# Binding the Trp55 face of a TlpA family disulfide reductase

The most distinctive feature of this site is an exposed tryptophan, one residue before the Cys-Ala-Pro-Cys motif that thioredoxin-like proteins use for redox chemistry. The target is a TlpA family protein disulfide reductase from Gammaproteobacteria, and the binder is a 68-residue minibinder. Poses and binding changes alike are what a computational model predicted, not what anyone observed.

Target sequence: MLLLGVLAACSEQPSTEAPPAAAAEPGAMALLDGGSVTLAELEGRWVFVNYWAEWCAPCREEIPELNELQAEHSEDVFVLGVNFDQLPPDVMGPQAERLGIRFAVAKEDPRELLGITLPEVLPSTYVFDPSGAQIGVLLGPQNLDQLRAAMAEG

Starting binder sequence: QKKRKFATFYLLRGGKLQQTYAILPPGQEVDLDNPNSPANKKILEKFKKIVPDADEFIEFKLEEAEVQ

Here is the predicted structure of the unmutated complex.
């Protein structure tokens, strides 16, 4: 029974803790995996908001590059996928899996919250700097070098 | 089921062949039988302005996809 007390004392890394699943906080974005993220939690990070659709072949081509960007920059980048068709989670979840998306996916389109417009091209990736300012939009599929370069401009 | 109309643009960009999809708004005039029609040329010219960093436009075609 003493082992349970030791585990309770091991809360050392609040920055690695997942956001609360049922967050009612202002600016919360519900995620497909059941978690959420707030605008406040994204401060200090570069945010890449990527619009995709399952029928979009060039989206499929770029998704591995976005996966790698997120993996390389686990602490200073947040990649957020958004389904262009605004499909329900039980439809878009299997689509994201088939496309090999390994970054976070929004349950609902956050564009009003983020102050962006629906893209005219696919794929499109909106880039926000660590202050939360939109610094640009990347049109068409990007490779990893292009994604990295977007951060050098902020 | 919804359908999405789009133009697939084939571009050279940084020396590589690339596809980019231009989303066609509802009611956009298109001519599926006549690729060189004035309506389709307007789509091409609009897209060139959206992606100004393309090295070369190779071609485009009008397509439709099922959503869901």

The tryptophan is Trp55 of the target. Around it lie Cys56, Ala57 and Pro58, then the loop residues Phe84, Asp85 and Leu87, the stretch from Glu120 to Leu122, and a rim formed by Leu139, Gly140 and Pro141. The starting binder covered this surface with three strands and a helix. In its second strand, Tyr21 lay against Trp55, Cys56, Pro58 and Leu122, and paired backbone to backbone with Leu122.

## Trp55 and the strands that cover it

The first mutant carried lysine in place of Arg4 and proline in place of Ile23, on the binder's first and second strands. It ranked far lower than the starting design in the prediction. Arg4 had packed against the target's Trp55 and Phe84 while forming a salt bridge with Asp85; Lys4 kept only the salt bridge. Pro23 still touched Trp55, Phe84 and Leu122, but the backbone hydrogen bond that Ile23 had made with Glu120 was gone, and the binder's Thr20 came away from Gly140. Lysine keeps arginine's charge but not its broad, flat end, which may be why the aromatic contacts went. The pair was tested together, so neither mutation can be blamed alone.

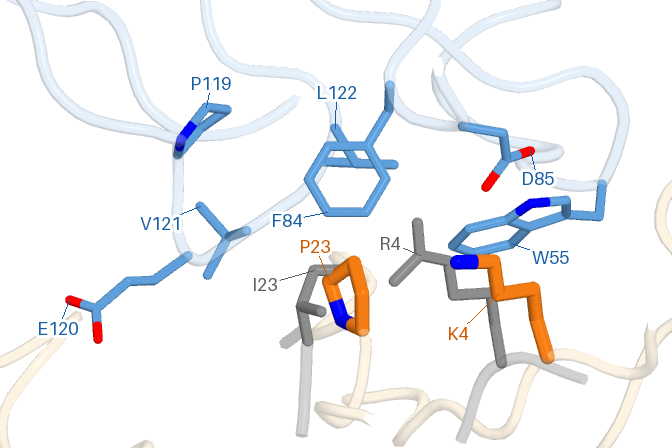
Lysine in place of Arg4 and proline in place of Ile23, old side chains in gray and new ones in orange, with the target's Trp55, Phe84, Asp85, Glu120 and Leu122 in blue. In every panel, a dashed line is a polar contact in that particular model; the text follows the consensus of the predictions, so the two can differ.

The next mutant had aspartate in place of Ala65, on the third strand, and tyrosine in place of Val67, in the loop after it. This pair was also predicted to be strongly harmful. Ala65 had rested on the target's Trp55, whereas Asp65 held no steady contact. Tyr67 turned to Trp55 and gave up the contacts Val67 had made with Asp85 and Leu87. Elsewhere in the binder, Tyr21 lost its hydrogen bond to the backbone of Ala57, and Ile50 traded Glu120 for Leu139. A charged aspartate is probably a poor neighbor for an aromatic ring, though the two mutations were not separated.

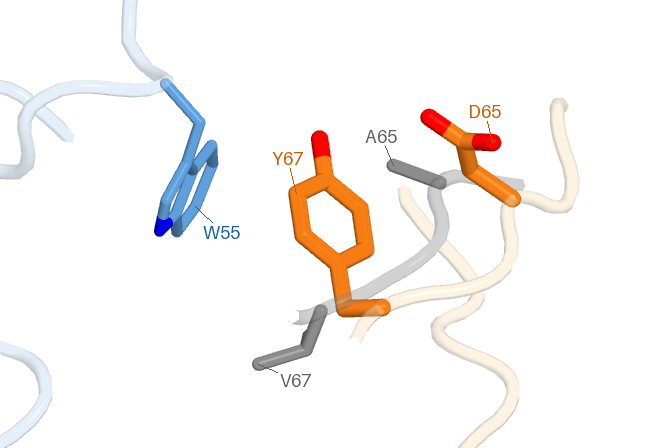
Aspartate in place of Ala65 and tyrosine in place of Val67, with the old binder laid onto the new pose and the target's Trp55 shown.

A third mutant put tryptophan in place of Tyr21 and aspartate in place of Lys46, a helix residue that had formed a salt bridge with the target's Glu120. Its predicted binding ranked far below the current lead, still the starting design. The model did not settle on a trustworthy pose, so the new contacts are unknown. Asp46 would set a negative charge where a positive one had met Glu120, a likely source of repulsion, but the larger ring at position 21 may have mattered too.

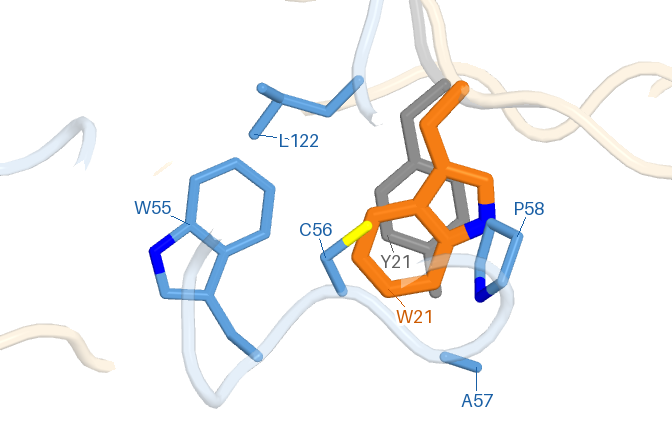
Tryptophan in place of Tyr21, near the target's Trp55, Cys56, Ala57, Pro58 and Leu122.

Four mutations came together in the mutant that followed: lysine in place of Arg4, phenylalanine in place of Tyr21, threonine in place of Ile23, and aspartate in place of Gln68 in the end loop. The set was predicted to be strongly harmful, again without a reliable pose. In the current lead, Tyr21 and Ile23 both packed on Leu122 and paired with the target's backbone, and Gln68 lay on Leu87. Placing a charged aspartate against the nonpolar Leu87 is one plausible cost, but nothing here shows how the loss was shared among the four.

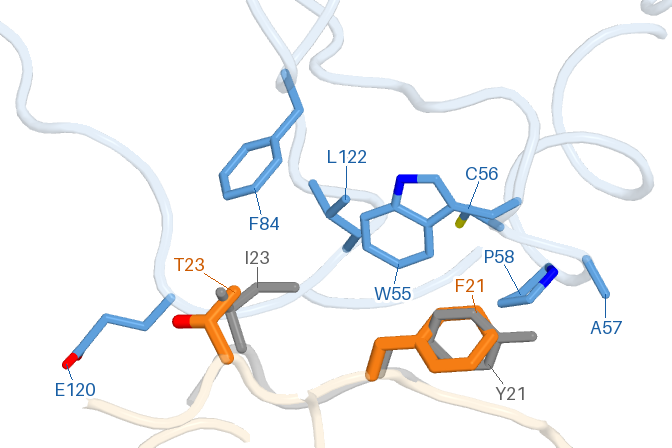
Phenylalanine in place of Tyr21 and threonine in place of Ile23, with the target's Trp55, Ala57, Phe84, Glu120 and Leu122.

## The helix and strand beside Val121

Attention passed next to glutamate in place of Asp33, in a loop, and leucine in place of Ile50, on the helix. This mutant ranked higher in the prediction and became the current lead. Position 33 had no steady target contact before or after. Leu50 left Glu120 and packed on Val121 instead, while the binder's Phe47 lost its own contact with Val121. Matching one nonpolar side chain with another may have helped, but the gain belongs to the pair.

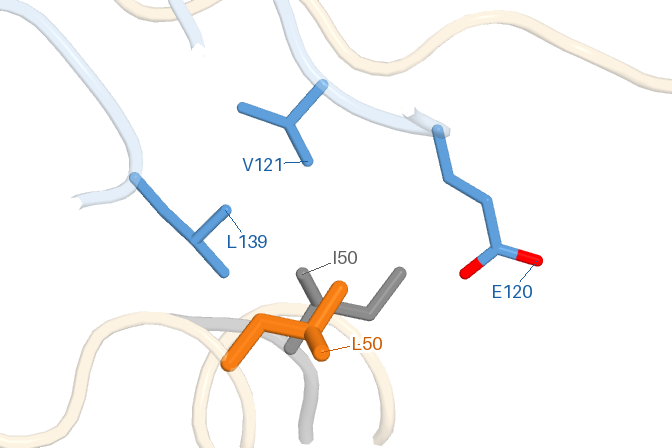
Leucine in place of Ile50, with the target's Glu120, Val121 and Leu139.

Tyrosine in place of Ala22, on the second strand, was tested alone. It was predicted to be helpful and was carried forward. Ala22 had only grazed the target's Glu120; Tyr22 grazed both Glu120 and Val121. The larger side chain reached a little farther, but such light contacts explain the gain only in part.

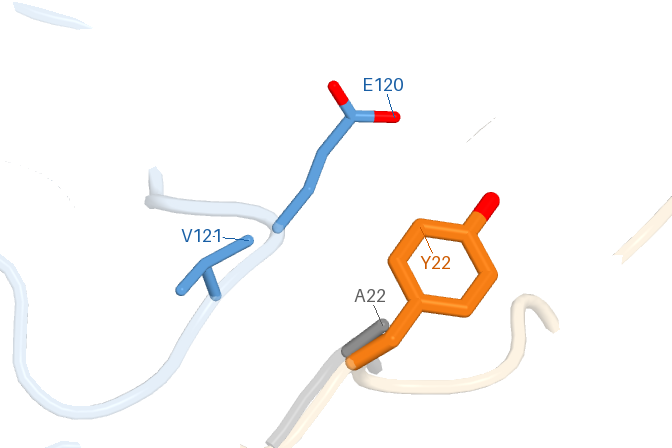
Tyrosine in place of Ala22, beside the target's Glu120 and Val121.

## The loop at Asp85 and Leu87

Another single mutation placed tryptophan at Val67. The mutant ranked lower than the current lead in the prediction and was dropped. Trp67 kept the contacts with Asp85 and Leu87 and added Trp55, and the binder's Tyr22 now packed on Glu120. On paper this was a fuller interface, so the contacts do not explain the drop.

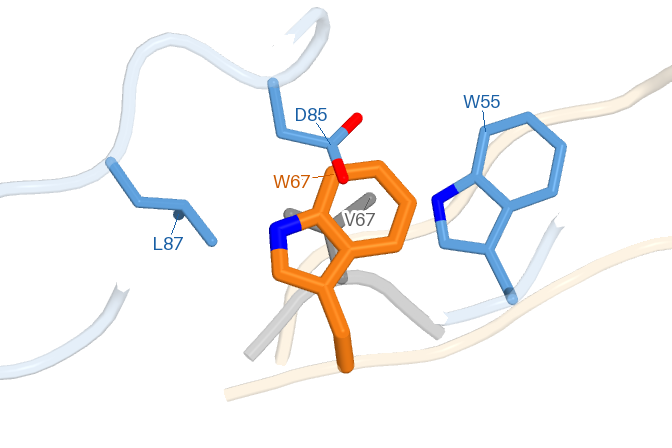
Tryptophan in place of Val67, with the target's Trp55, Asp85 and Leu87.

## The center of the second strand

Glutamine in place of Phe6 and proline in place of Tyr21 made up the next mutant, which was predicted to be strongly harmful. No dependable pose came out. Phe6, on the first strand, had packed on the target's Trp55, and polar glutamine probably suits that aromatic surface less well. Because Tyr21 changed at the same time, the damage cannot be assigned.

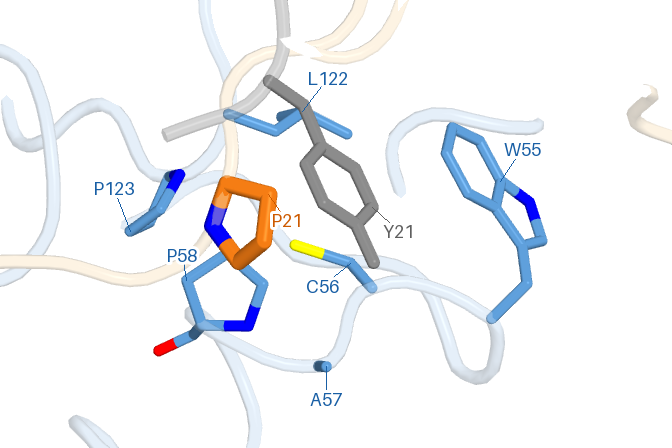
Proline in place of Tyr21, laid onto the earlier design's pose, with the target's Trp55, Cys56, Ala57, Pro58 and Leu122.

The following mutant combined isoleucine in place of Tyr21, proline in place of Ile23, isoleucine in place of Leu50, and isoleucine in place of Val51, a loop residue just past the helix. Together they ranked higher in the prediction, and the mutant became the current lead. Ile21 kept the packing on Trp55, Cys56, Pro58 and Leu122 and the backbone pairing with Leu122, losing only the hydrogen bond to Ala57. Pro23 lost its backbone bond and its packing with Glu120 but held Trp55, Phe84 and Leu122. Ile50 now touched both Glu120 and Val121, and Ile51 reached Leu139, which Val51 had not. Thr20 moved from Gly140 to Val121, where Phe47 also packed. The added nonpolar contact around Val121 and Leu139 may account for the gain, though the four mutations share it.

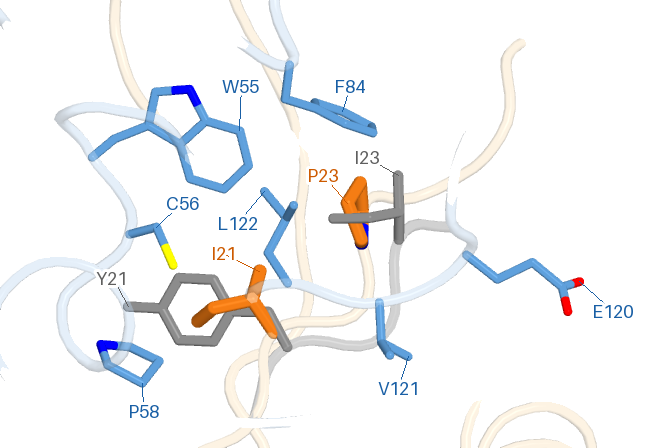
Isoleucine in place of Tyr21 and proline in place of Ile23, with the target's Trp55, Cys56, Pro58, Glu120 and Leu122.

Arginine was then introduced at two second-strand positions, in place of Lys16 and in place of Ile21. The mutant ranked far lower in the prediction, with no reliable pose. Lys16 had only brushed the target's Asn143, while Ile21 sat among Trp55, Cys56, Pro58 and Leu122. A charged side chain in that largely nonpolar setting is the likelier problem, though this remains an inference.

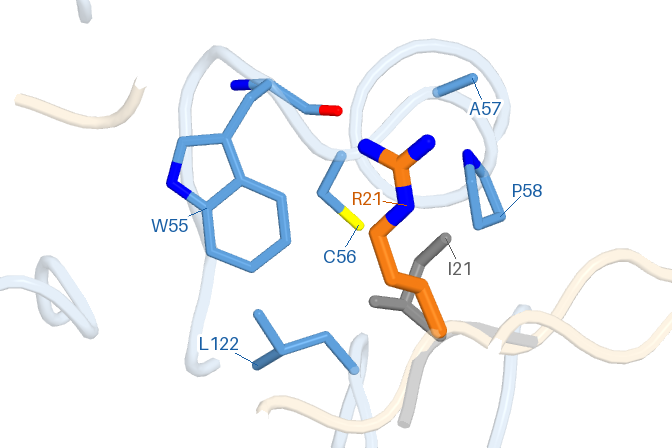
Arginine in place of Ile21, laid onto the earlier design's pose, with the target's Trp55, Cys56, Pro58 and Leu122.

## The rim from Leu139 to Pro141

Valine in place of Gln18 was a single mutation on the second strand. It was predicted to be harmful, and the current lead stayed. Gln18 had packed on the target's Pro141, which Val18 only skimmed. The binder's Arg13 gained a hydrogen bond to the backbone of Pro141, evidently without making up the difference. The shorter side chain probably covers too little of the proline.

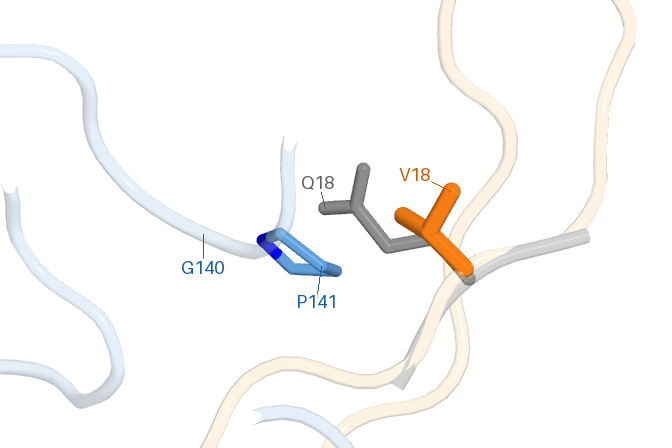
Valine in place of Gln18, with the target's Gly140 and Pro141.

The next mutant changed four residues: glycine in place of Arg4, histidine in place of Phe6, isoleucine in place of Thr20, and isoleucine in place of Phe47. It ranked lower in the prediction. Gly4 had no steady contact, His6 still packed on Trp55, and Ile20 held Val121 while adding Gly140. Ile47 merely grazed Val121; Ile21 lost Cys56, and Ile51 lost Leu139. Glycine has no side chain to replace arginine's salt bridge and packing, a likely part of the cost, but the four effects cannot be separated.

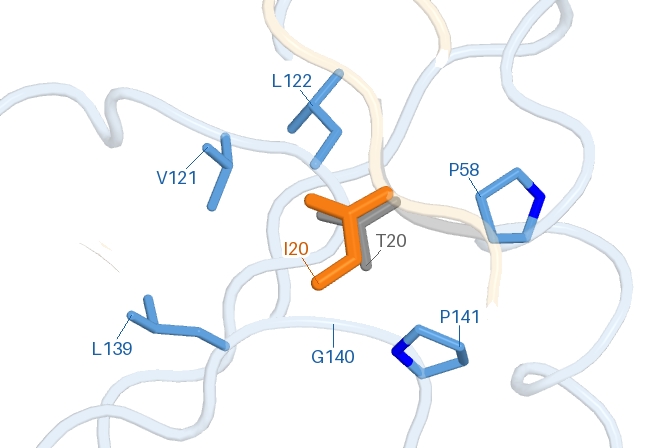
Isoleucine in place of Thr20, with the target's Val121, Leu139, Gly140 and Pro141.

## Fine packing around Val121 and Leu122

Isoleucine in place of Pro23 returned that position to its original residue, this time alone. Predicted binding was about the same, making the mutation harmless, and the current lead kept its proline. Ile23 regained the backbone hydrogen bond and the packing with Glu120, and still touched Trp55, Phe84 and Leu122. In this setting, the extra contacts with Glu120 appeared to add little.

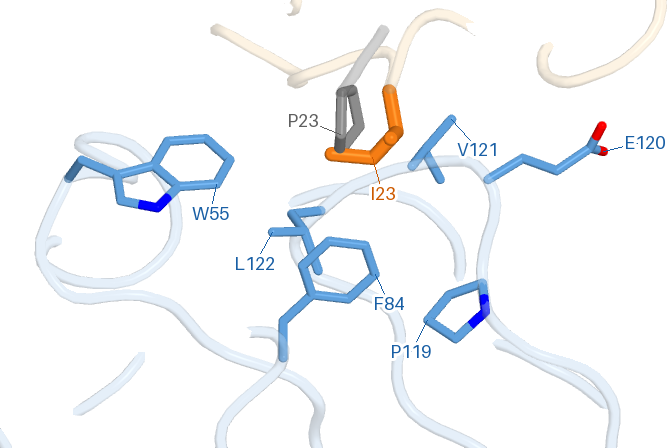
Isoleucine in place of Pro23, with the target's Trp55, Phe84, Glu120 and Leu122.

Leucine in place of Phe47, on the helix, was also tested alone. It ranked lower in the prediction and was not kept. Phe47 had packed on the target's Val121; Leu47 scarcely met it, and the binder's Ile51 let go of Leu139. Leucine is smaller and has no aromatic ring, so it probably fills the space less well.

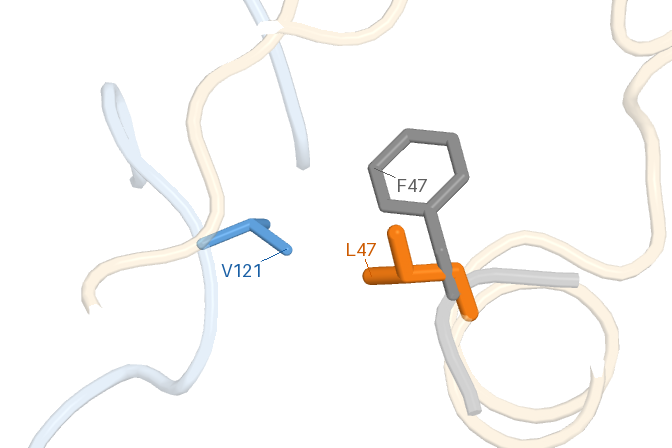
Leucine in place of Phe47, with the target's Val121.

Valine in place of Ile21 was predicted to be harmless, with binding about level with the current lead, which was retained. Val21 kept every listed contact: the packing on Trp55, Cys56, Pro58 and Leu122, and the backbone pairing with Leu122. Two similar nonpolar side chains seem to serve equally well here.

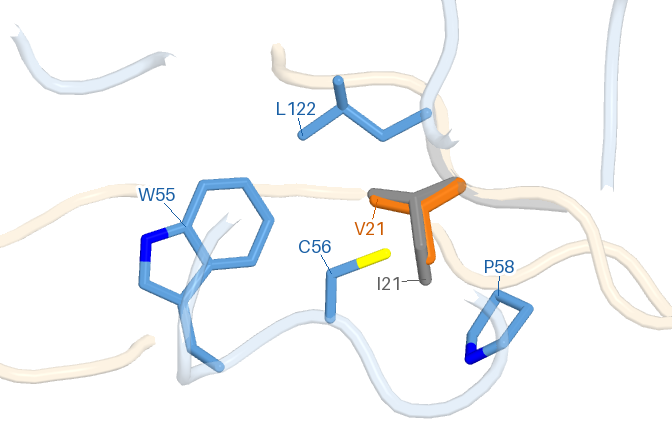
Valine in place of Ile21, with the target's Trp55, Cys56, Pro58 and Leu122.

Two aromatic mutations on the second strand came next, tryptophan in place of Gln19 and phenylalanine in place of Ile21. Together they were predicted to be strongly harmful, and the current lead stood. Trp19 kept Pro58, added Ala57 and Glu61, and formed a hydrogen bond to Glu61. Phe21 kept its backbone pairing but no longer packed on Leu122. The backbone of the binder's Val67 also gained a hydrogen bond to Gln95. With so many contacts gained, the listed interactions do not explain so large a fall.

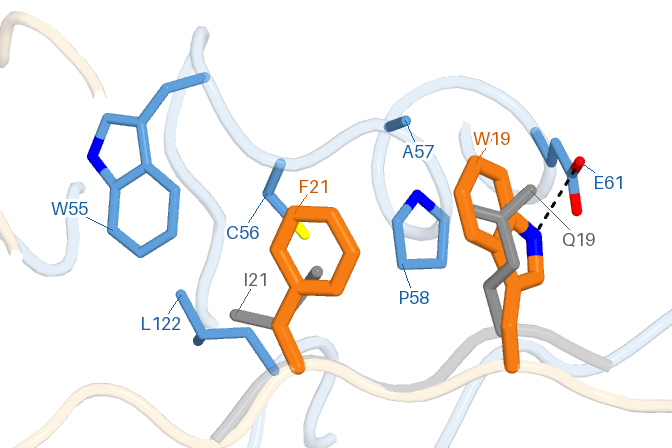
Tryptophan in place of Gln19 and phenylalanine in place of Ile21, with the target's Trp55, Pro58, Glu61 and Leu122.

## The resulting interface

The overall best was the mutant that brought in Ile21, Pro23, Ile50 and Ile51, on top of the earlier Tyr22 and Glu33. It ranked far higher than the starting design in the prediction, with a confident pose. Position 50 had ended where it began, as isoleucine.

Best binder sequence: QKKRKFATFYLLRGGKLQQTIYPLPPGQEVDLENPNSPANKKILEKFKKIIPDADEFIEFKLEEAEVQ

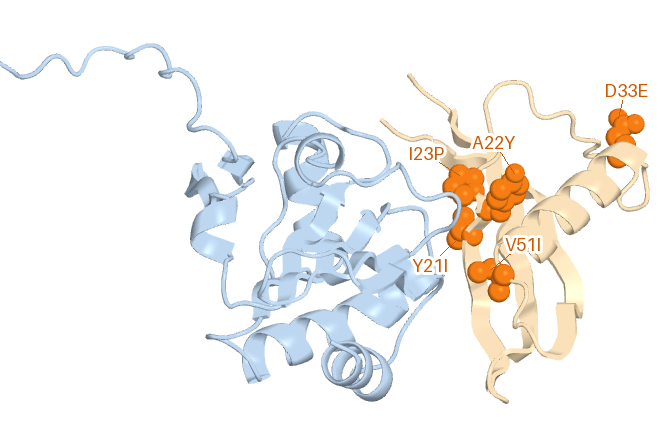
The whole final complex, with the target in pale blue, the binder in pale orange, and the side chains that differ from the start as orange spheres.

## What this target wants from a binder

The predictions favored a nonpolar center. Position 21 of the binder carried much of it, facing Trp55, Cys56, Pro58 and Leu122. Isoleucine and valine ranked alike there, and tyrosine had served in earlier leads. Tryptophan, phenylalanine, proline and arginine all appeared in mutants that ranked far lower, though always beside other mutations. Position 23 accepted proline or isoleucine equally once the rest of the final interface was in place.

Beside Val121, the clearest preference was for phenylalanine at position 47, since leucine alone ranked lower. Isoleucine at positions 50 and 51 fitted the nonpolar surface of Val121 and Leu139, but its gain came as part of a group. Tyrosine at position 22 helped by itself, despite its light contacts.

At the edges, the predictions favored keeping Gln18 against Pro141 and Val67 beside Asp85 and Leu87, where tryptophan added contacts and still ranked lower. Arg4, with a positive charge for Asp85 and a broad surface for Trp55 and Phe84, was best left alone, as was Phe6 on Trp55; the evidence for both comes only from combined mutants. The same caution applies to avoiding aspartate at positions 46, 65 and 68, near Glu120, Trp55 and Leu87. Overall, the model rewarded well-matched nonpolar packing more reliably than a longer list of contacts.